# Minibinder mutations against a bacterial DUF5615 protein

The target is a bacterial protein containing a DUF5615 domain, and the sequence used may cover only one domain. The binder is a 73-residue miniprotein.

Target sequence: MKLLIDECVGPSVVRWLKEQNHDVVSIYDDFAGMKDVHVLQKSVTENRILITHDKDFGELIFKKKYQHCGILFLKLLDQQPTSTMRILERIITKHSNDLRNNFVIVTEVNIRIIKPQNSFEL

Starting binder: QKEKLIEILLKNAGGGISAELLANDFDFYKFILKQMKNNPKTKVYPANGNEEEVEIDEELFELLDEIEEEEEQ

Computed backbone of the complex, before any changes:
């Protein structure tokens, strides 16, 4: 899977995703300090699902109507890397086909899959 | 009335979110509910790996509209 990992998610999760043979770009590793608008633009340009903890992407997508090709938003109370990896593994295994072009909100309790009209798919 | 919406969200959105955390992000959750209402093909699943879709209670959307109308007065 082609993934863009936002800076806030952390390096342990990035390493784990690479070990699972995903095509991963890490903002923390290679583009530290990049603004959210530019992170989003990069994800669209490179056709990568964006994984983030930052709720500001919700405003970019739903209020400001920026283009996207799929966002996995993690709203977790427990942000320890092992807990994040467990949740990501479950979502990728069970819901991988639901990520592209959707805004996906994940908590410890449920997964909300919202399809905004401004998805980048021609 | 904000407190009433928070209470219903805690019952329906999951017990993993404290009332304090939800209250601090109330505008975000209200915003997300609005987007779900505007996107009627929204799907909700349990995070525990079950693939059974969770039905969304439309009363939540009606309560959201009532609260927004009261806040405008």
């Amino acid at each position: 899977m082609k993934l863009l990992i936002d800076e806030c998610v952390g390096p342990s999760v990035v390493r784990w995703l690479k070990e699972q043979n995903h095509d991963v770009v890490s903002i923390y590793d290679d583009f530290a300090g990049m603004k959210d608008v530019h992170v989003l633009q990069k994800s669209v340009t490179e056709n990568r699902i964006l994984i983030t903890h930052d709720k500001d992407f919700g405003e970019l997508i739903f209020k400001k109507k920026y283009q996207h090709c799929g966002i996995l938003f993690l709203k977790l109370l427990d942000q320890q890397p092992t807990s994040t990896m467990r949740i990501l593994e479950r979502i990728i295994t069970k819901h991988s086909n639901d990520l592209r072009n959707n805004f996906v909100i994940v908590t410890e309790v449920n997964i909300r899959i919202i399809k905004p009209q401004n998805s980048f798919e021609l | 009335q904000k407190e009433k919406l928070i209470e219903i969200l805690l019952k329906n959105a999951g017990g993993g979110i404290s009332a304090e955390l939800l209250a601090n992000d109330f505008d975000f959750y209200k915003f997300i509910l609005k987007q779900m209402k505007n996107n009627p093909k929204t799907k909700v699943y349990p995070a525990n790996g079950n693939e059974e879709e969770v039905e969304i209670d439309e009363e939540l959307f009606e309560l959201l509209d009532e609260i927004e109308e009261e806040e405008e007065q």

The site spans a target helix bearing Phe62, a patch around Lys75 and Leu77, and a strand running from Asn110 to Ile114. The binder's second helix lies across this surface, and its first strand pairs with the target's.

All structures and binding effects here are computed, not measured. Each candidate is compared with its parent, the best design up to that point. Mutations always refer to the binder.

## Gly16 to Val, Pro46 to Arg

The predicted interaction with the target suffers. Both original residues only graze the target near Val109, and the candidate cannot be placed reliably. Valine may restrict a loop that needs glycine's flexibility.

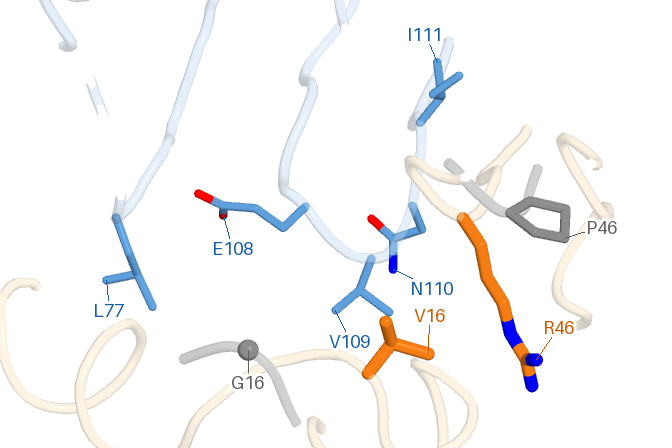
Gly16 to Val and Pro46 to Arg, overlaid on the parent's pose, with old side chains gray, new ones orange and target residues, including Leu77 and Val109, blue. Each close-up shows one of several predicted models, with close polar atoms joined by dashes; some don't hold up in repeat predictions, and the text doesn't count them.

## Tyr29 to Arg, Met36 to Val

Modelling suggests much poorer binding, with no dependable pose. In the parent, Tyr29 rests on target Lys75, and Met36 on target Arg112 and Ile114. Arginine may be repelled by the lysine, while valine may lack methionine's reach.

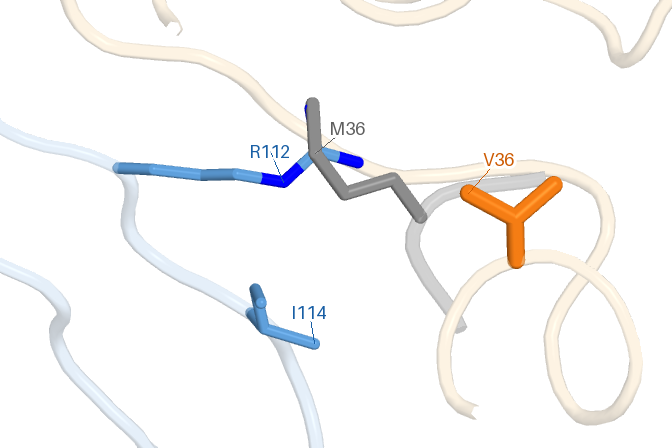
Met36 to Val, with target Arg112 and Ile114.

## Gly15 to Trp, Gly16 to Phe, Phe31 to Met, Gln35 to Thr

This binder is expected to bind less avidly than the parent, and its placement is uncertain. The glycines skim target Val109, while Phe31 and Gln35 lie against target Phe62. Two bulky rings could distort the glycine loop, but no mutation is isolated.

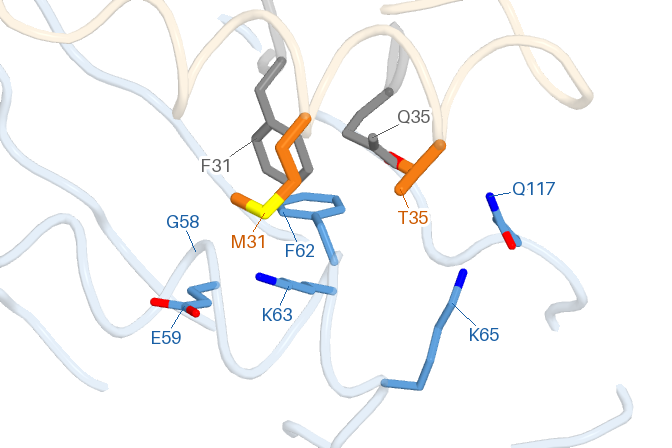
Phe31 to Met and Gln35 to Thr, with target Phe62 and Lys63.

## Ile17 to Arg, Ile32 to Val

The computed interaction is essentially unaffected, and the parent is retained. Val32 keeps isoleucine's nonpolar contact with target Ile105. Ile17 only brushes target Leu77 and Thr107, and arginine finds no lasting partner, so little appears to be lost.

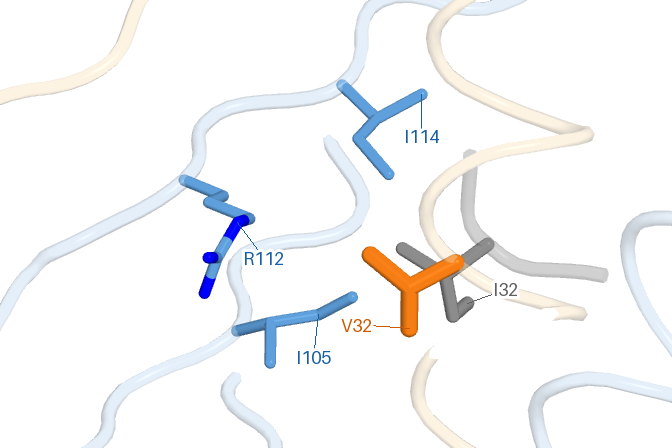
Ile32 to Val, with target Ile105, Arg112 and Ile114.

## Leu21 to Ala, Val44 to Tyr

The prediction points to poorer binding, without a reliable pose. Alanine is probably too short to cover target Leu77 as Leu21 does. Tyrosine also adds bulk where Val44 sits against target Asn110 and Arg112.

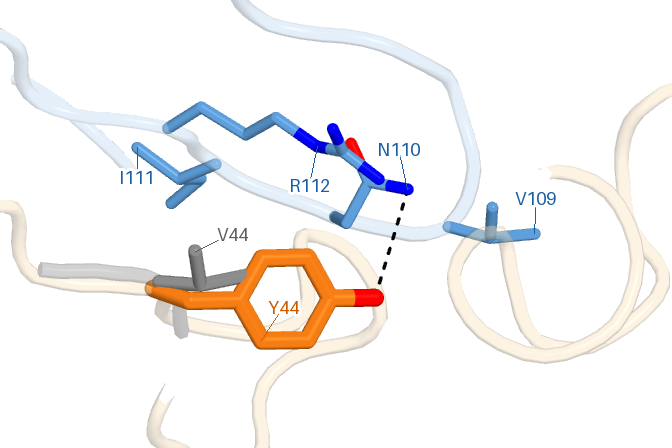
Val44 to Tyr, with target Val109 through Arg112.

## Asn12 to Glu, Gln35 to Ala, Thr42 to Ser, Pro46 to Arg

This binder is predicted to bind far more avidly and becomes the parent. Asn12 has no stable partner, whereas Glu12 forms a salt bridge with target Arg112. Ala35 still meets target Phe62, and positions 42 and 46 remain peripheral. Binder Ile17 gains packing on target Val109, though binder Asp25 loses its bridge to target Lys55.

The new charge pair is a plausible contributor, but the four mutations share the credit. Arg46, also present in the first candidate, is evidently tolerated here.

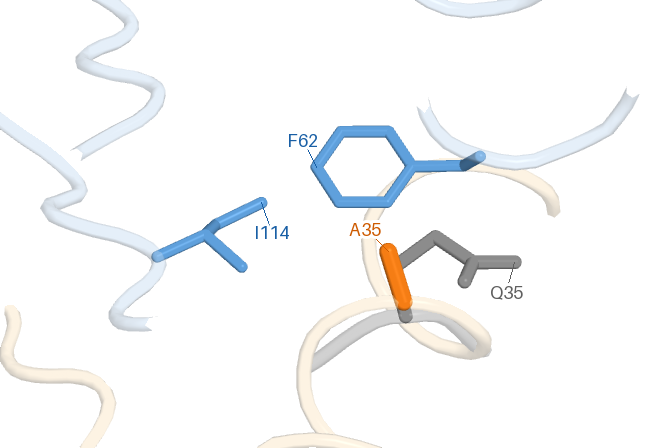
Gln35 to Ala, with target Phe62 and Ile114.

## Phe28 to Leu, Val44 to Tyr

The modelled interaction suffers severely. Phe28 packs against target Phe73 and Lys75; leucine keeps the former but shifts toward target Lys55 and Gly58. Neighboring Phe31 loses target Gly58 and Glu59, suggesting that the helix seats differently. Tyr44 adds a hydrogen bond to target Asn110, which does not rescue the candidate.

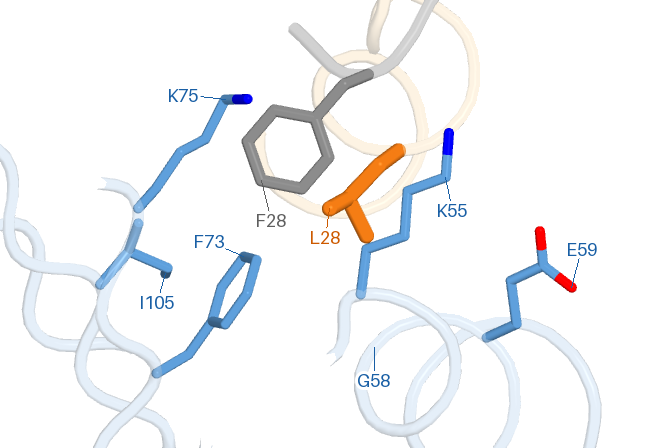
Phe28 to Leu, with target Lys55, Gly58, Phe73 and Lys75.

## Tyr29 to Glu, Met36 to Gln, Pro40 to Thr, Glu51 to Trp

The calculation suggests much poorer binding and yields no trustworthy pose. Tryptophan cannot reproduce Glu51's salt bridge with target Arg90 and may disrupt its hydrogen bond to target His95. Glutamine puts a polar group where Met36 meets target Ile114. Pro40, resting on target Gln117, and the lightly engaged Tyr29 are replaced too, so the cause is unresolved.

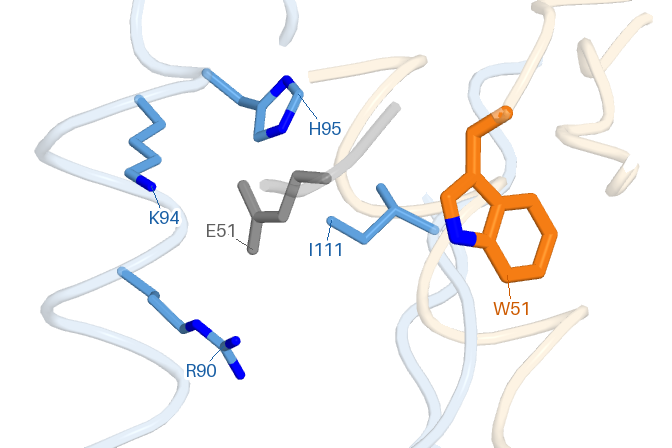
Glu51 to Trp, overlaid on the parent's pose, with target Arg90, Lys94 and His95.

## Asp25 to Glu, Arg46 to Tyr

This binder is expected to bind far less avidly than the parent. The longer Glu25 keeps the salt bridge with target Lys75 but no longer packs against it. Tyr46 settles on target Asn110, which arginine only grazes. Elsewhere, binder Glu12 loses its bridge to target Arg112 and binder Ala13 leaves target Val109, possibly outweighing the added contacts.

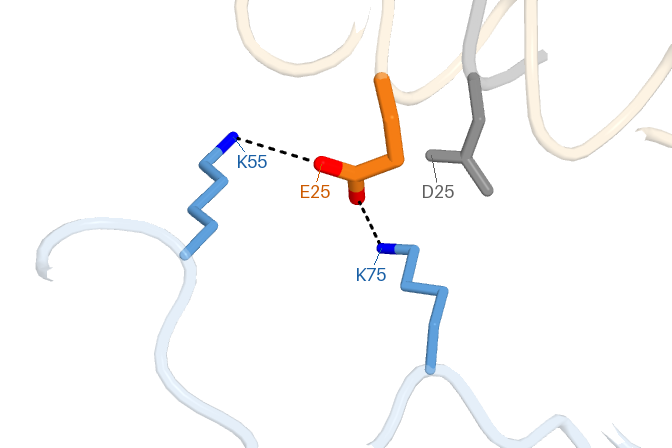
Asp25 to Glu, with target Lys55 and Lys75.

## Phe28 to Glu, Asn39 to Ile, Tyr45 to Trp, Ala47 to Leu

The predicted interaction suffers heavily, and no clear pose emerges. Glutamate brings charge to Phe28's place beside target Phe73, and isoleucine lacks the amide with which Asn39 bonds to the target Gln117 backbone. Tyr45 and Ala47 form backbone hydrogen bonds with target Ile111 and Val109, a pairing that larger side chains may crowd.

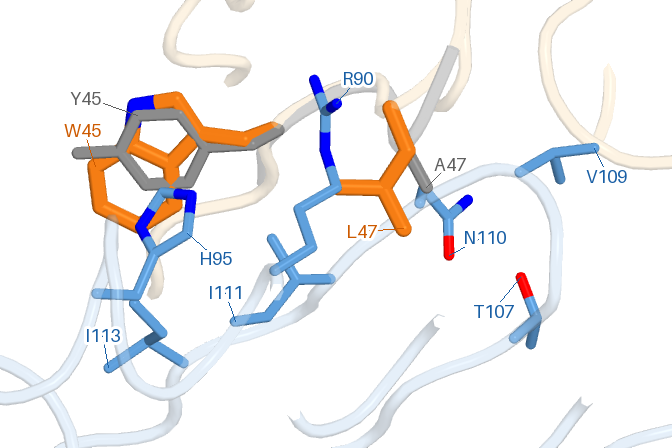
Tyr45 to Trp and Ala47 to Leu, with target His95, Val109, Ile111 and Ile113.

## Leu9 to Ile, Phe28 to Tyr, Asn38 to Arg, Val44 to Pro

Modelling indicates much poorer binding, with the placement unresolved. Leu9 and Asn38 make only glancing contacts. Proline, lacking a backbone NH, may disturb the strand where Val44 meets target Asn110 and Arg112. Tyr28's hydroxyl could also fit badly near target Phe73.

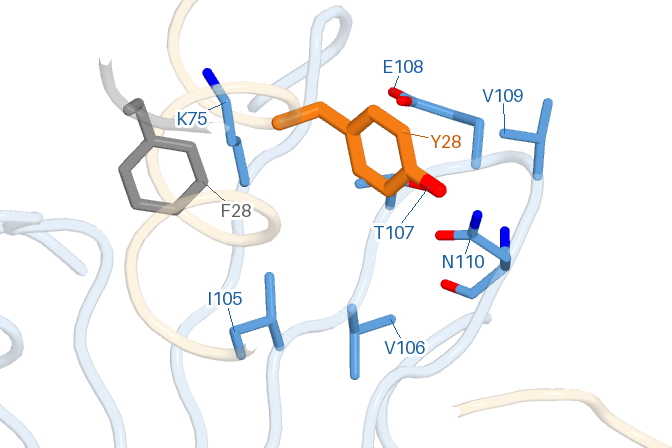
Phe28 to Tyr, overlaid on the parent's pose, with target Lys75 and Ile105.

## Leu9 to Val, Phe31 to Trp

This binder is predicted to bind far less avidly than the parent. Position 9 grazes target Arg112 either way. Trp31, however, gives up phenylalanine's packing on target Gly58, Glu59 and Phe62 for target Lys63. The larger ring probably fits this helical surface poorly.

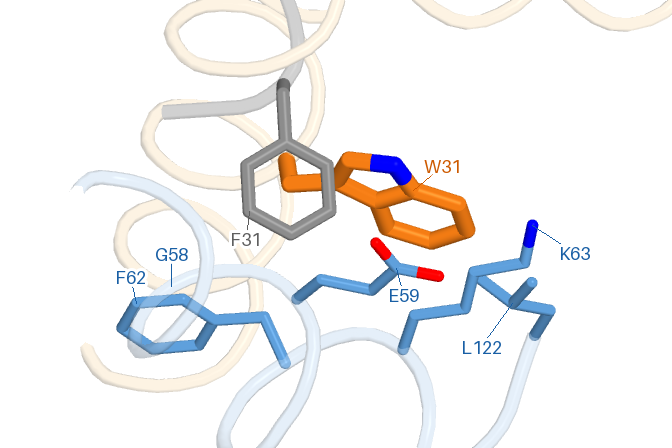
Phe31 to Trp, with target Gly58, Glu59, Phe62 and Lys63.

## Phe31 to Met, Lys43 to Arg

The computed interaction benefits, and this candidate becomes the parent. Met31 keeps target Gly58, Glu59 and Phe62 and also reaches Lys63, perhaps because a flexible chain follows the helix better than a ring. Arg43 preserves the backbone bond to target Ile113 without lysine's close approach to the like-charged target Lys115. Binder Asp25 also regains target Lys55.

Either mutation may contribute. Met31's earlier loss came alongside different changes, including two glycine replacements.

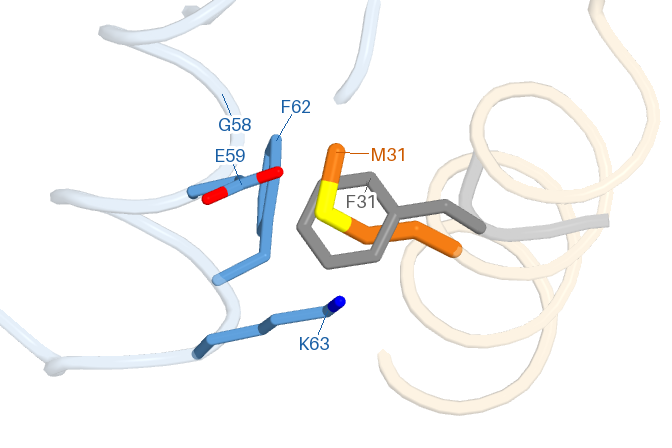
Phe31 to Met, with target Gly58, Glu59, Phe62 and Lys63.

## Met31 to Thr, Val44 to Tyr

The prediction suggests poorer binding. The shorter Thr31 holds target Phe62 and Lys63 but loses Gly58 and Glu59. Tyr44 again hydrogen-bonds to target Asn110, while binder Ala13 and Ile17 come off target Val109. Every Tyr44 candidate so far falls behind, though always with a second mutation.

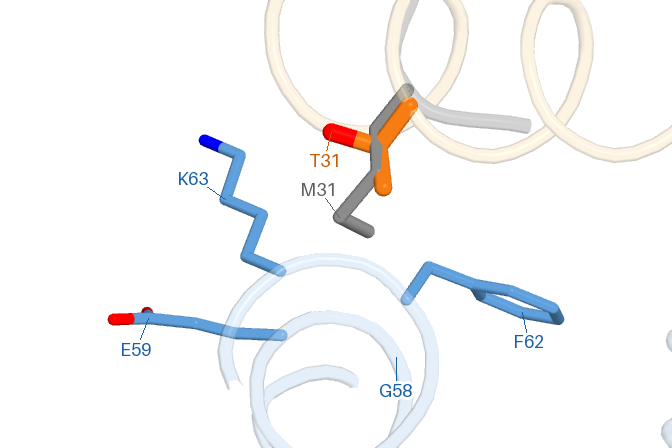
Met31 to Thr, with target Gly58, Glu59, Phe62 and Lys63.

## Lys41 to Leu, Ser42 to Gly

This binder is expected to bind far less avidly than the parent. Leu41 still lies against target Lys115, but glycine loses Ser42's hydrogen bond to that residue's backbone. Binder Asn39 takes over that partner and abandons target Ile114 and Gln117. Serine may therefore help hold this loop in position.

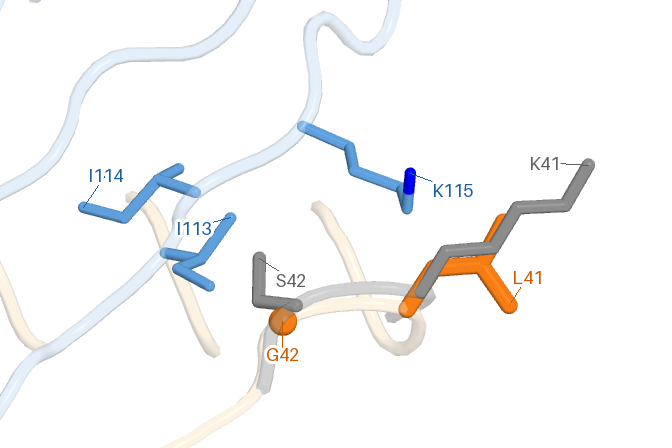
Lys41 to Leu and Ser42 to Gly, with target Ile113, Ile114 and Lys115.

## Leu21 to Tyr, Glu55 to Ala

The predicted interaction benefits, and both mutations are kept. Tyr21 retains leucine's packing on target Leu77 and adds a hydrogen bond to target Lys75. Position 55 has no persistent target contact before or after, so tyrosine is the likelier cause. The gain comes although binder Arg43 moves near target Lys115 and binder Val44 loses target Arg112.

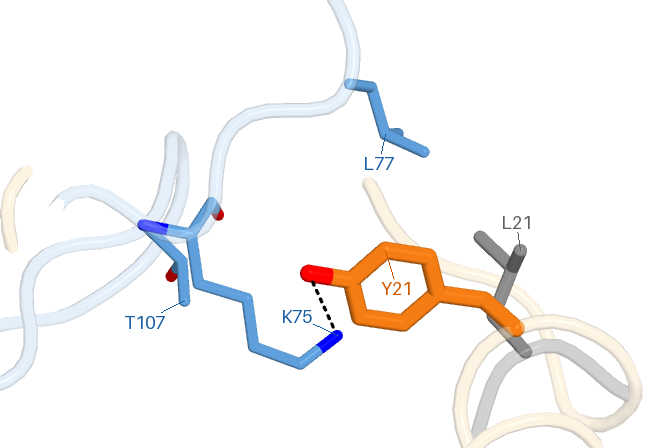
Leu21 to Tyr, with target Lys75, Leu77 and Thr107.

## Final design

The best design overall carries Glu12, Tyr21, Met31, Ala35, Ser42, Arg43, Arg46 and Ala55. It is predicted to bind far better than the starting binder, with a confidently modelled interface.

Final binder: QKEKLIEILLKEAGGGISAEYLANDFDFYKMILKAMKNNPKSRVYRANGNEEEVAIDEELFELLDEIEEEEEQ

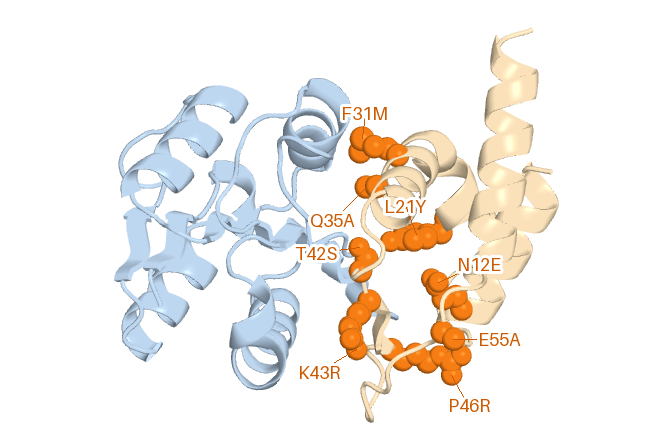
The final complex, with the target pale blue, the binder pale orange and side chains that differ from the start as orange spheres.

## What the target wants from a binder

The predictions favor nonpolar packing along the binder's second helix: Phe28 on target Phe73, flexible Met31 along target Gly58 to Lys63, isoleucine or valine at 32 on target Ile105, and Met36 on target Ile114. Tyr21 combines a ring for target Leu77 with a hydroxyl for target Lys75.

The favored designs meet the target's positive charges with acidic side chains: Glu12 for target Arg112, Asp25 for target Lys55 and Lys75, and Glu51 for target Arg90. Backbone bonds from binder positions 43, 45 and 47 pair with the target strand, while Asn39 and Ser42 supply polar groups for the target backbone just beyond it.

The predictions disfavor bulk at Gly15 and Gly16, replacing Phe28 or Tyr29, tryptophan or threonine at 31, glycine at 42, and tyrosine or proline at 44. Because every candidate combines mutations, these preferences are inferences. An added hydrogen bond is not enough by itself, and the predictions favor changes that also preserve most of the surrounding packing.